# Tuning an antibody Fv against a DUF4911 domain

The target is a DUF4911 domain-containing protein from a Deltaproteobacteria bacterium.

Target sequence (residues carry no prefix): MRETVTVHVRIPRREIAYFNFLLESYEGLASVSTLDPKEGVLELQVPPELMGELEAFLSGLREEIPLELLEVEPPQAP

Starting Fv (H: heavy, L: light, each numbered sequentially): VH: QVQLLQSGAELVRPGASVTLSCKASGYDIEYYFVHWVKQTPVRGLDWIGAFQLLFNFRASNQKVKGRAILTADKSSSTAYMELRSLTSEDSAVYYCTRRDKPYYFAVWGTGTTVTVSS VL: DVLMTQTPLSLPVSLGGQASISCRSSQSVLSRNFNNSLEWYLQKPGQSPKLLIYKVSNRFSGVPDRFSGSGSGTDFTLKISRVETEDLGVYYCFQQRGLPATFGGGTKLEIK

The predicted pose of the binder on its target:
């Protein structure tokens, strides 16, 4: 298994479906799971080599919806 | 061990800008939020903003309204806060602190005193 | 933004006495999936703030057990039993359920 960087973000609950839809159009960028659907907390796992692409995706999305970066965990070996 | 070393006192005129530095040692700064906190005798501690280098993520309170520019440099392991358009209300002690994992502020800089006077 | 209302502003106490400081948030600051919640800090004159309590009730390493935190939802309390001279200073509650974070207005603990 490849190492991944774990990223936690918070978005408005109503935007979760939109977030997932947009992220899916970037196949292979990151996996996403919903940690707290009421609070709108999402967990992303991204390969280290794609961090720049994920940063750009999140930065662009933050122009459209409220998005808060909560946590970034360094890569961990499988 | 984790340490935060802050730059020395600043005496500046109204309308000018100042850049405060916070040199980190003992950890990789790009994975952690650095926070800046203002302290005055009248208002106590005021949270100013936070910066996360890896994602270039910034947040700040409305009181500074974009006058505070938060940055960091990985190669020098240093975080910065630039305050623009200074007024006498910006005279304060400014602290940097690292948001730990788990979440709290256990490590603080020693503070930088900024005095804004005509 | 979450407002943090801290009472009292000034708290005179006798050495060896008890102190109780209240902090109320304008909305819930607890989150099940993150450890960001309510914290308490002490700042003495000329010093950086010091962490006392995190996650409402957990004492940070080295903090004496005469400090205790409690509360839930929007209402939080810091209690100090048998107050000593080194306990004097200004106490702040702090929340970071998210950004922007906020401190309470502070409570100055001083000798009667």
């Amino acid at each position: 298994m490849r190492e991944t960087v774990t990223v936690h973000v918070r978005i408005p609950r109503r935007e979760i479906a939109y977030f997932n839809f947009l992220l899916e159009s970037y196949e292979g960028l990151a996996s996403v799971s919903t940690l707290d659907p009421k609070e709108g907390v999402l967990e992303l796992q991204v390969p280290p080599e794609l961090m720049g692409e994920l940063e750009a995706f999140l930065s662009g999305l933050r122009e459209e919806i409220p998005l808060e970066l909560l946590e970034v965990e360094p890569p961990q070996a499988p | 061990q984790v340490q935060l070393l802050q730059s020395g006192a600043e005496l500046v005129r109204p309308g000018a800008s100042v850049t405060l530095s916070c040199k980190a040692s003992g950890y990789d700064i790009e994975y952690y939020f650095v926070h800046w906190v203002k302290q005055t005798p009248v208002r106590g501690l005021d949270w100013i903003g936070a910066f996360q280098l890896l994602f270039n993520f910034r947040a700040s309170n409305q009181k500074v309204k974009g006058r505070a520019i938060l940055t960091a440099d990985k190669s020098s392991s240093t975080a910065y806060m630039e305050l623009r358009s200074l007024t006498s209300e910006d005279s304060a002690v400014y602290y940097c602190t690292r948001r730990d994992k788990p979440y709290y502020f256990a490590v603080w800089g020693t503070g930088t005193t900024v005095t804004v006077s005509s | 933004d979450v407002l943090m209302t801290q009472t009292p502003l000034s708290l005179p106490v006798s050495l060896g006495g008890q102190a109780s400081i209240s902090c109320r948030s304008s909305q819930s600051v607890l989150s099940r999936n993150f450890n960001n919640s309510l914290e308490w800090y002490l700042q003495k004159p000329g010093q950086s703030p010091k962490l006392l309590i995190y996650k409402v009730s957990n004492r940070f390493s080295g903090v004496p057990d005469r400090f205790s935190g409690s509360g839930s939802g929007t209402d939080f309390t810091l209690k100090i039993s048998r107050v000593e001279t080194e306990d004097l200073g200004v106490y702040y509650c702090f929340q970071q359920r998210g950004l922007p974070a906020t401190f309470g207005g502070g409570t100055k603990l001083e000798i009667k």

All structures here are computed, so read every binding effect as a prediction, not a measurement.

## H:Tyr103Thr

H:Tyr103, in CDR-H3, lies against target Glu71 and hydrogen-bonds to it. With H:Tyr103Thr in place, predicted binding is about the same as for the starting design, which we keep. Threonine makes no lasting contact with the target, so the tyrosine's hold on Glu71 probably adds little here.

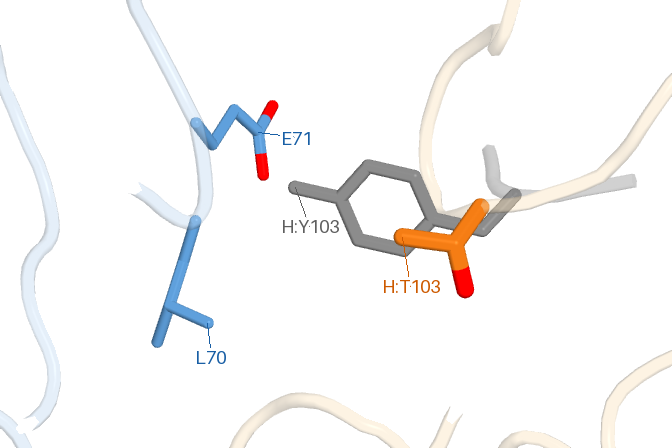
H:Tyr103Thr, with the old side chain in gray, the new one in orange, and target Leu70 and Glu71 in blue. In every panel, a dashed line is a polar contact in that particular model; the text counts only contacts that most of the models share.

## H:Phe33Leu/H:Phe55Arg/L:Arg97His

H:Phe33 (CDR-H1) touches Leu69, and H:Phe55 (CDR-H2) sits among Val7, Met51, Leu54, Glu55, Leu58, Leu69 and Val72. L:Arg97 (CDR-L3) has a salt bridge to Glu39 and a backbone hydrogen bond to Arg10. With these changes, modeled binding comes out far weaker than for the starting design.

The variant cannot be placed reliably on the target. Putting a charge in a mostly hydrophobic pocket is a likely cost, though losing the salt bridge could also matter.

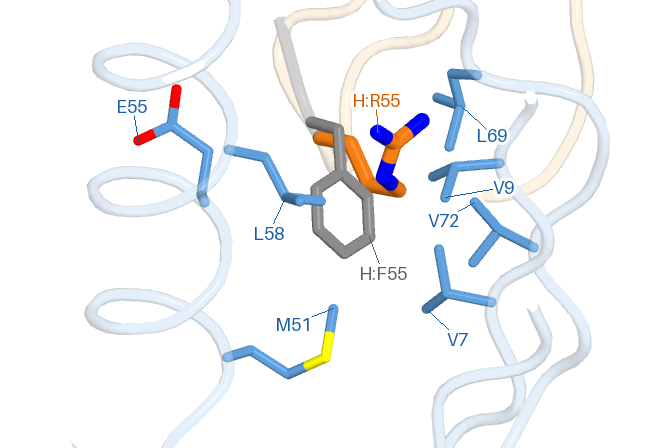
H:Phe55Arg overlaid on the earlier pose, near target Val7, Met51, Leu58 and Leu69.

## H:Phe57Ser

H:Phe57, in CDR-H2, rests against Arg62, Glu68 and Leu69. When H:Phe57Ser is introduced, predicted binding declines sharply. No dependable complex emerges, presumably because a small polar serine cannot cover the surface the ring did.

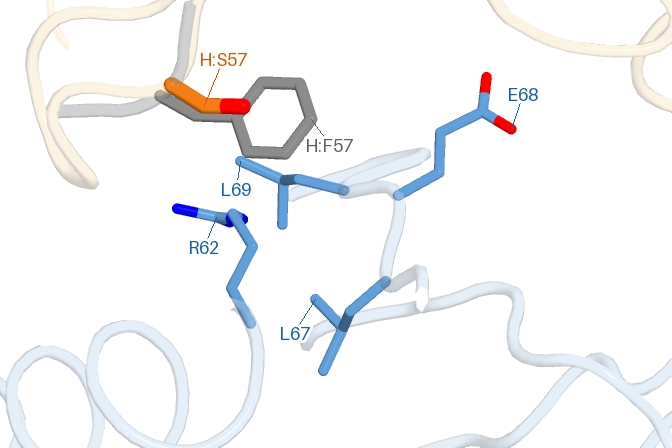
H:Phe57Ser beside target Arg62, Leu67, Glu68 and Leu69.

## H:Tyr31Leu/H:Leu54Val/H:Lys101Arg

H:Tyr31 (CDR-H1) lies on Pro74 and Pro75, and H:Leu54 (CDR-H2) on Met51. H:Lys101 (CDR-H3) touches Glu71 and hydrogen-bonds to the Val72 backbone. In this binder, the combination greatly reduces predicted binding.

The binding mode becomes uncertain. Each swap looks mild, but together they remove a ring from the prolines, shorten a hydrophobic side chain and reshape a hydrogen-bond donor. Any of these could be responsible.

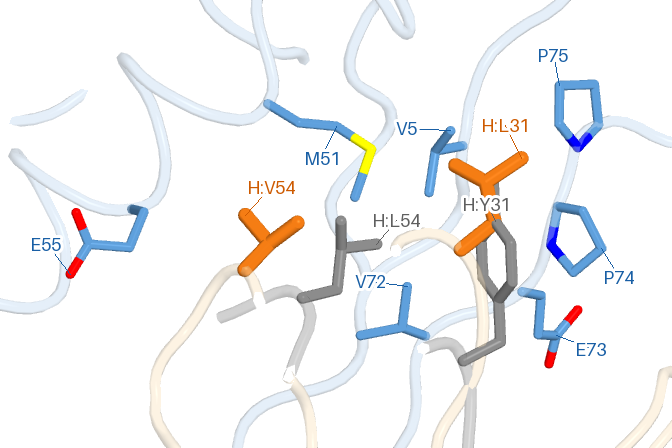
H:Tyr31Leu/H:Leu54Val with target Met51, Glu55, Pro74 and Pro75.

## H:Phe57Leu

This variant puts leucine where the H:Phe57 ring meets Arg62, Glu68 and Leu69. With H:Phe57Leu in place, computed binding is much weaker than for the starting design. As with serine, there is no trustworthy placement. Hydrophobicity alone seems insufficient, and the site may need a flat aromatic face.

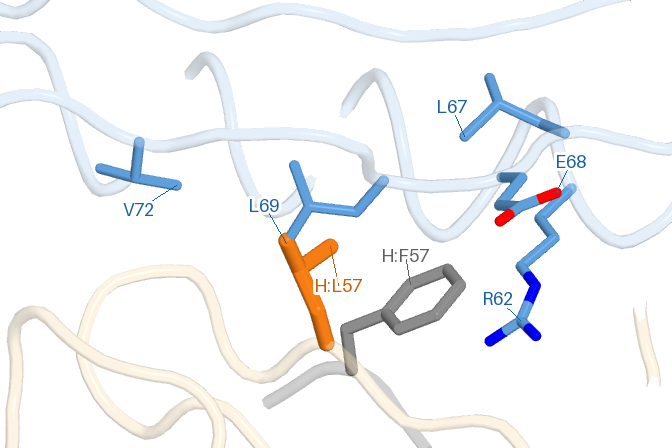
H:Phe57Leu overlaid on the earlier pose, near target Arg62, Glu68 and Leu69.

## H:Tyr31Phe/H:Arg58Lys/L:Phe34Ile

H:Tyr31 covers Pro74 and Pro75, H:Arg58 (CDR-H2) has a backbone hydrogen bond to Arg62, and L:Phe34 (CDR-L1) touches His8, Val41 and Leu70. With these changes, predicted binding comes out about equal to the starting design, so they are not carried forward.

H:Phe31 retains Pro74, L:Ile34 retains Val41, and H:Lys58 keeps the backbone bond, which needs no particular side chain. Preserving each residue's character apparently makes the lost contacts affordable.

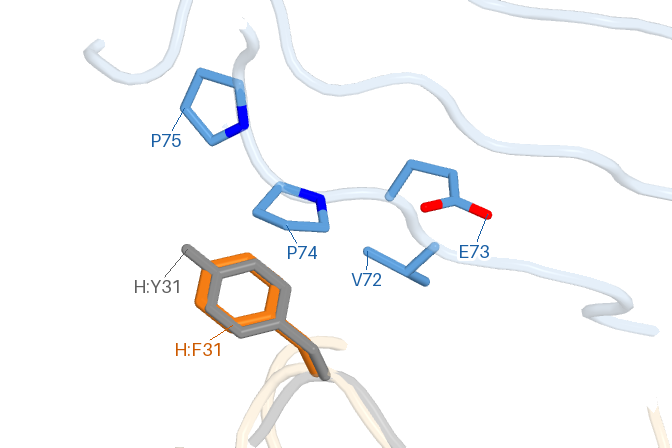
H:Tyr31Phe alongside target Val72, Glu73, Pro74 and Pro75.

## H:Phe57Trp

Here a larger ring replaces H:Phe57 against Arg62, Glu68 and Leu69. When H:Phe57Trp is introduced, modeled binding holds steady, and phenylalanine stays.

Tryptophan touches the same residues. Elsewhere, H:Phe33 gains Leu70 and H:Gln52 gains Val72, while L:Leu99 loses its backbone hydrogen bond to Glu68. This fits a need for an aromatic ring, with no reward for extra size.

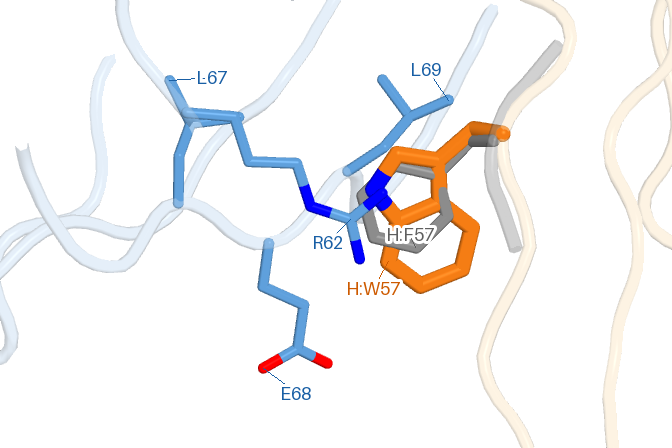
H:Phe57Trp beside target Arg62, Leu67, Glu68 and Leu69.

## H:Tyr31Val/L:Arg97Tyr/L:Gly98Lys

H:Tyr31 sits on the prolines, L:Arg97 engages Glu39 and Arg10, and L:Gly98 (CDR-L3) only grazes Arg10 and Glu68. In this binder, the set reduces predicted binding severely.

With no reliable structure, I can only list suspects: valine covers less of the prolines, tyrosine cannot form the salt bridge, and lysine brings bulk and positive charge near Arg10.

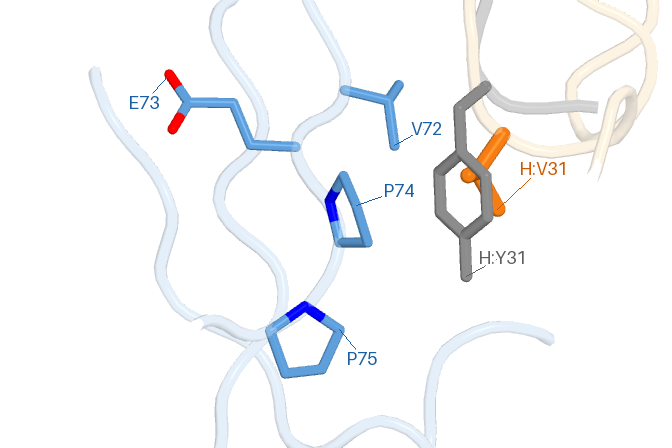
H:Tyr31Val alongside target Val72, Glu73, Pro74 and Pro75.

## L:Asn33Thr/L:Gly98Ala/L:Leu99Ile

L:Asn33 (CDR-L1) hydrogen-bonds to Asp36. In CDR-L3, L:Gly98 brushes Arg10 and Glu68, and L:Leu99 makes a backbone hydrogen bond to Glu68. With these changes in place, binding is predicted to be far weaker than for the starting design.

The model finds no convincing arrangement. Threonine may miss Asp36, or replacing glycine next to a new beta-branched residue may strain CDR-L3.

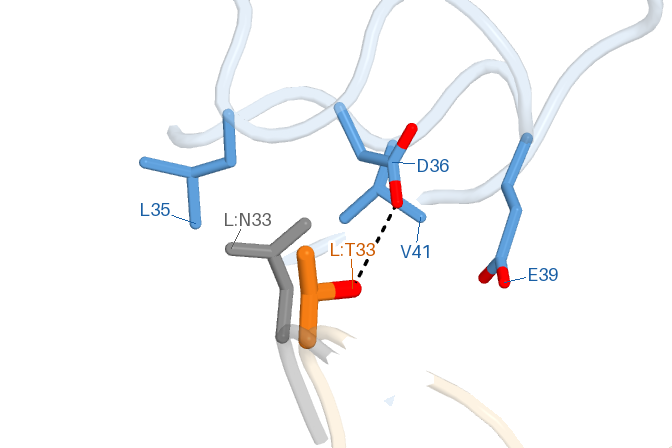
L:Asn33Thr near target Leu35, Asp36, Glu39 and Val41.

## L:Phe34Gln

L:Phe34 covers the patch formed by His8, Val41 and Leu70. With L:Phe34Gln, computed binding comes out much weaker than for the starting design. The complex is too uncertain to read contacts from. Since isoleucine was tolerated in an earlier combination, glutamine's polarity is a likelier problem than the missing ring.

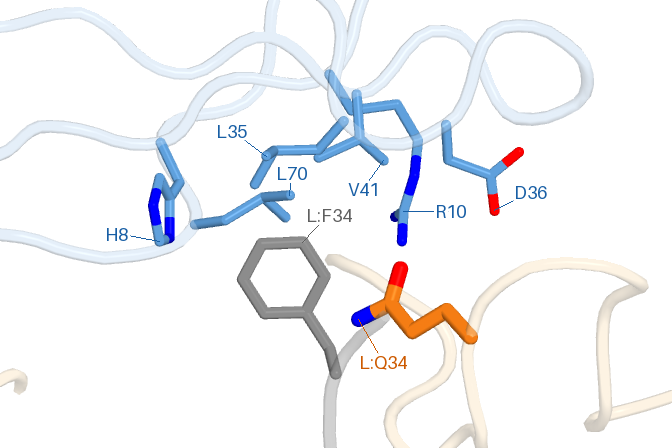
L:Phe34Gln overlaid on the earlier pose, near target His8, Leu35, Val41 and Leu70.

## H:Tyr31Asp/L:Phe34Leu/L:Leu99Pro

H:Tyr31 contacts the prolines, L:Phe34 the Val41 patch, and L:Leu99 Glu68 through a backbone bond. When these changes are introduced, predicted binding declines steeply.

No clear binding mode remains. Aspartate is a poor partner for proline rings, and proline at L:99 removes a backbone NH and restricts the loop. The leucine's share cannot be separated out.

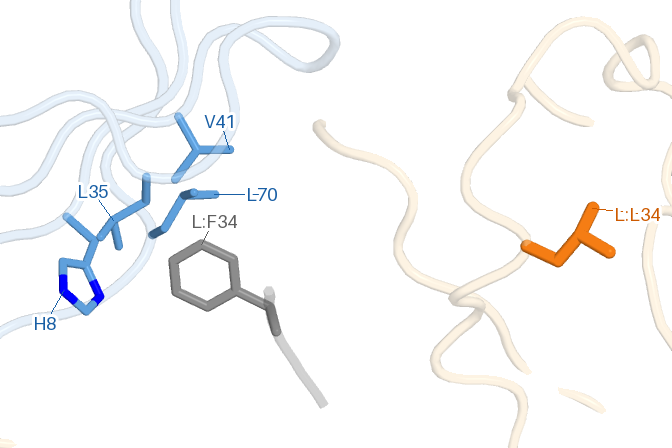
L:Phe34Leu overlaid on the earlier pose, near target His8, Leu35, Val41 and Leu70.

## H:Tyr31Val/L:Phe34Val/L:Gly98Tyr

Valines replace the rings on the prolines and the Val41 patch, while tyrosine replaces the glycine skimming Arg10 and Glu68. In this binder, the combination strongly reduces modeled binding.

Its position on the target is unresolved. The valines may leave gaps, and tyrosine may crowd the loop. Every variant replacing L:Gly98 has fared badly, though always alongside other changes.

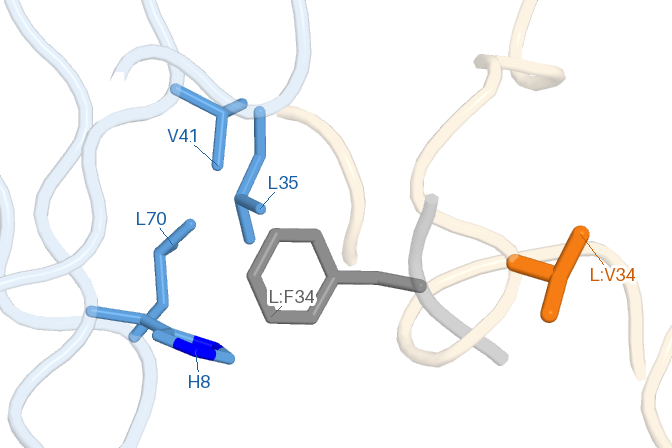
L:Phe34Val near target His8, Leu35, Val41 and Leu70.

## H:Phe57Tyr

This change adds a hydroxyl to the ring lying against Arg62, Glu68 and Leu69. With H:Phe57Tyr in place, predicted binding is stronger than for the starting design, making this the best design so far.

Tyrosine keeps the packing and adds hydrogen bonds to Arg62 and the Leu69 backbone. The shifts elsewhere match those seen with tryptophan, which brought no gain, so the new hydrogen bonds are the likely explanation.

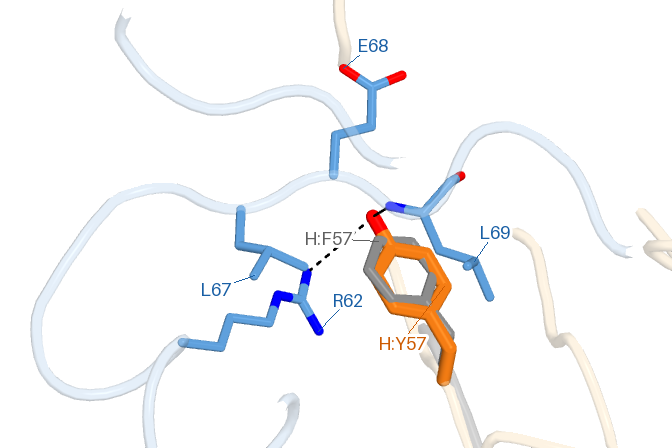
H:Phe57Tyr beside target Arg62, Leu67, Glu68 and Leu69.

## H:Leu54Phe/H:Phe55Tyr/L:Arg32Ile

H:Leu54 touches Met51, H:Phe55 fills the neighboring hydrophobic pocket, and L:Arg32 (CDR-L1) sits near the like-charged Lys38. With these changes, predicted binding comes out far weaker than for the best design so far.

The variant has no credible docked structure. Any relief of charge repulsion seems outweighed, perhaps by extra bulk at H:54 or a buried hydroxyl at H:55.

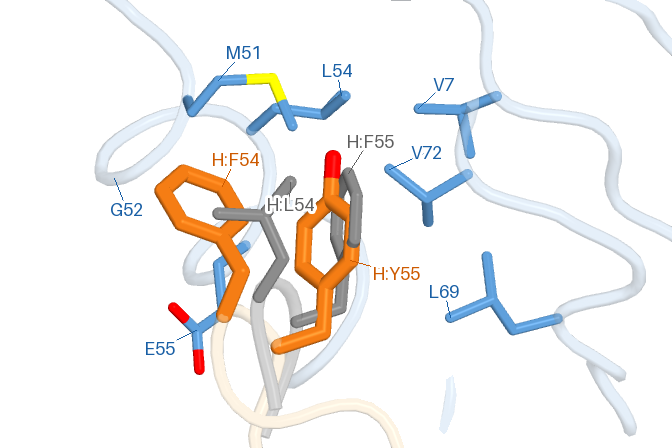
H:Leu54Phe/H:Phe55Tyr among target Val7, Met51, Leu54, Glu55 and Leu69.

## H:Lys101Phe

H:Lys101 lies against Glu71 and hydrogen-bonds to the Val72 backbone. When H:Lys101Phe is introduced into the best design so far, computed binding holds steady, and lysine is retained.

Phenylalanine touches Glu73 and Gln76 instead. H:Arg99 gains a salt bridge to Glu71, H:Tyr103 a hydrogen bond to Glu73, and H:Tyr32 contact with Pro74, while H:Tyr31 and H:Phe33 lose some packing. The gains and losses plausibly cancel.

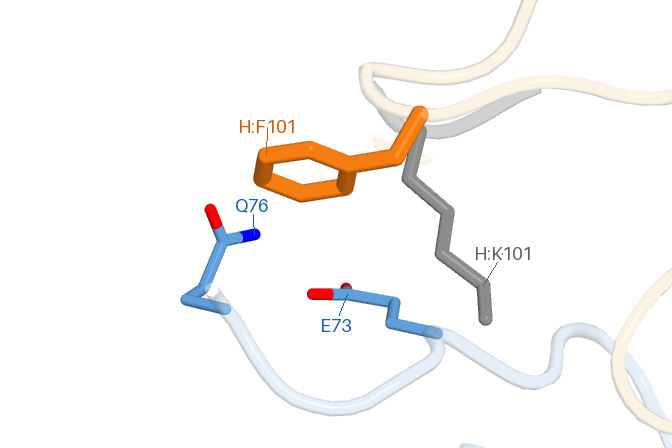
H:Lys101Phe near target Glu73 and Gln76, with the old binder overlaid on the new pose.

## H:Arg99Lys

H:Arg99, in CDR-H3, has no persistent target contact in the best design so far. In this binder, H:Arg99Lys boosts predicted binding and is carried forward.

Lysine only just reaches Glu71, so its own contacts don't explain the gain. The effect may be indirect: H:Tyr31 trades Val72 for Val5, H:Tyr32 meets Pro74, and H:Tyr103 hydrogen-bonds to Glu73. Meanwhile, H:Phe33 loses Leu70 and H:Arg58 loses its bond to Arg62.

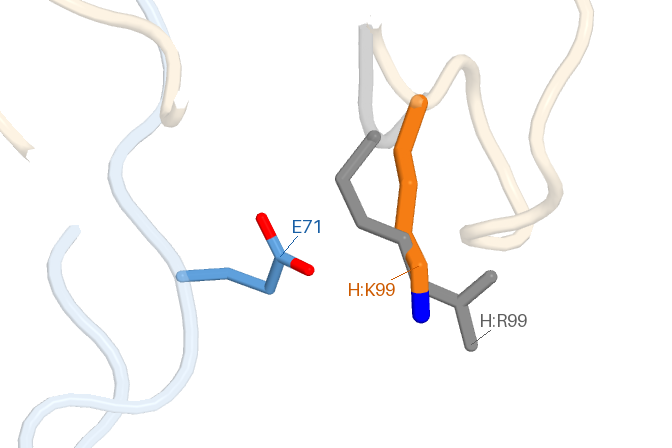
H:Arg99Lys near target Glu71, with the old binder overlaid on the new pose.

## H:Phe33Leu/H:Phe55Leu/L:Ala101Tyr

H:Phe33 touches Leu69, H:Phe55 occupies the Met51 pocket, and L:Ala101 (CDR-L3) makes no regular contact. With these changes in place, modeled binding is stronger than for the best design so far, and all are kept.

H:Leu33 reaches Leu69 and Leu70. H:Leu55 covers less of the pocket but retains Met51, Leu54, Glu55 and Leu69. L:Tyr101 lies against Glu68 and hydrogen-bonds to it. L:Leu99 also meets Glu68, and backbone hydrogen bonds link L:Gln96 to Arg10 and H:Arg58 to Arg62. The added grip on Glu68 may help, but no variant isolates it.

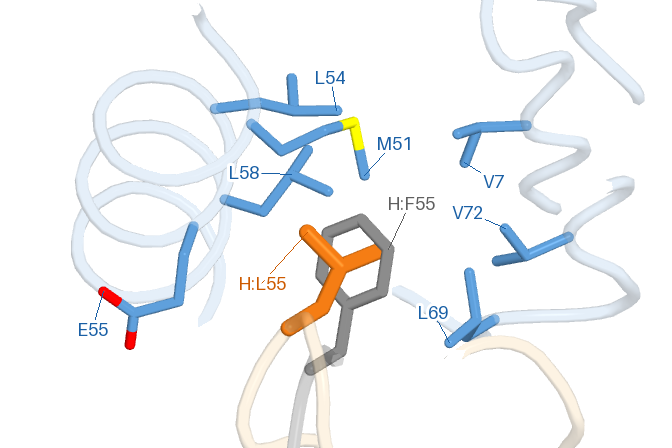
H:Phe55Leu among target Met51, Leu54, Glu55, Leu58 and Leu69.

## L:Phe34Trp

L:Phe34 now rests on Leu35 and Val41. With L:Phe34Trp, predicted binding comes out about equal to the best design so far, so phenylalanine stays. Tryptophan additionally reaches His8, Leu70 and Glu71, suggesting that wider coverage of this patch buys little.

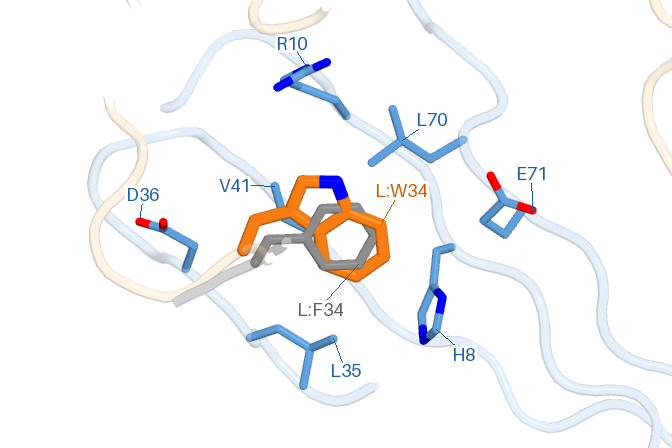
L:Phe34Trp near target His8, Leu35, Val41, Leu70 and Glu71.

## The resulting design and what the target wants

The best design overall carries H:Phe33Leu/H:Phe55Leu/H:Phe57Tyr/H:Arg99Lys/L:Ala101Tyr. It is predicted to bind far better than the start, with a confidently modeled interface.

Final sequence: VH: QVQLLQSGAELVRPGASVTLSCKASGYDIEYYLVHWVKQTPVRGLDWIGAFQLLLNYRASNQKVKGRAILTADKSSSTAYMELRSLTSEDSAVYYCTRKDKPYYFAVWGTGTTVTVSS VL: DVLMTQTPLSLPVSLGGQASISCRSSQSVLSRNFNNSLEWYLQKPGQSPKLLIYKVSNRFSGVPDRFSGSGSGTDFTLKISRVETEDLGVYYCFQQRGLPYTFGGGTKLEIK

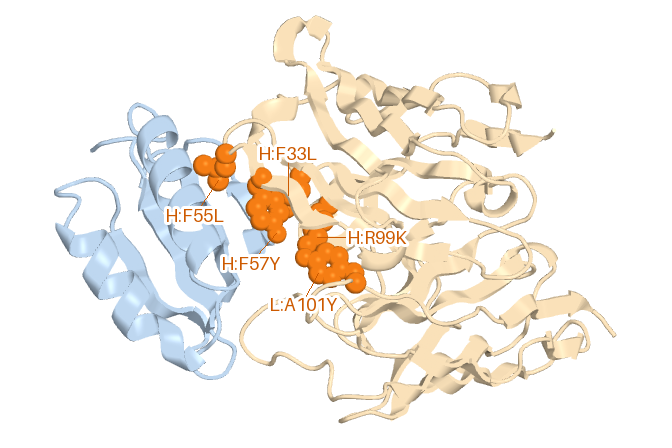
The whole final complex, with the target in pale blue, the binder in pale orange, and side chains that differ from the start as orange spheres.

The predictions favor a binder that follows the target from Glu68 to Pro75, with CDR-H2 also against the helix bearing Met51 and Glu55. The clearest preference is an aromatic residue at H:57, ideally tyrosine, which can hydrogen-bond to the Leu69 backbone. They also favor a sizable hydrophobic residue at L:34 and lysine over arginine at H:99. H:101 and H:103 appear more forgiving.

Evidence from combined changes is less certain. It points to nonpolar side chains at H:33 and H:55, where leucine suffices, a ring at H:31 over the prolines, tyrosine at L:101 for Glu68, and arginine at L:97 for Glu39.

The predictions argue against serine or leucine at H:57 and glutamine at L:34. More tentatively, they disfavor charged or polar groups in the H:55 pocket and any replacement of L:Gly98.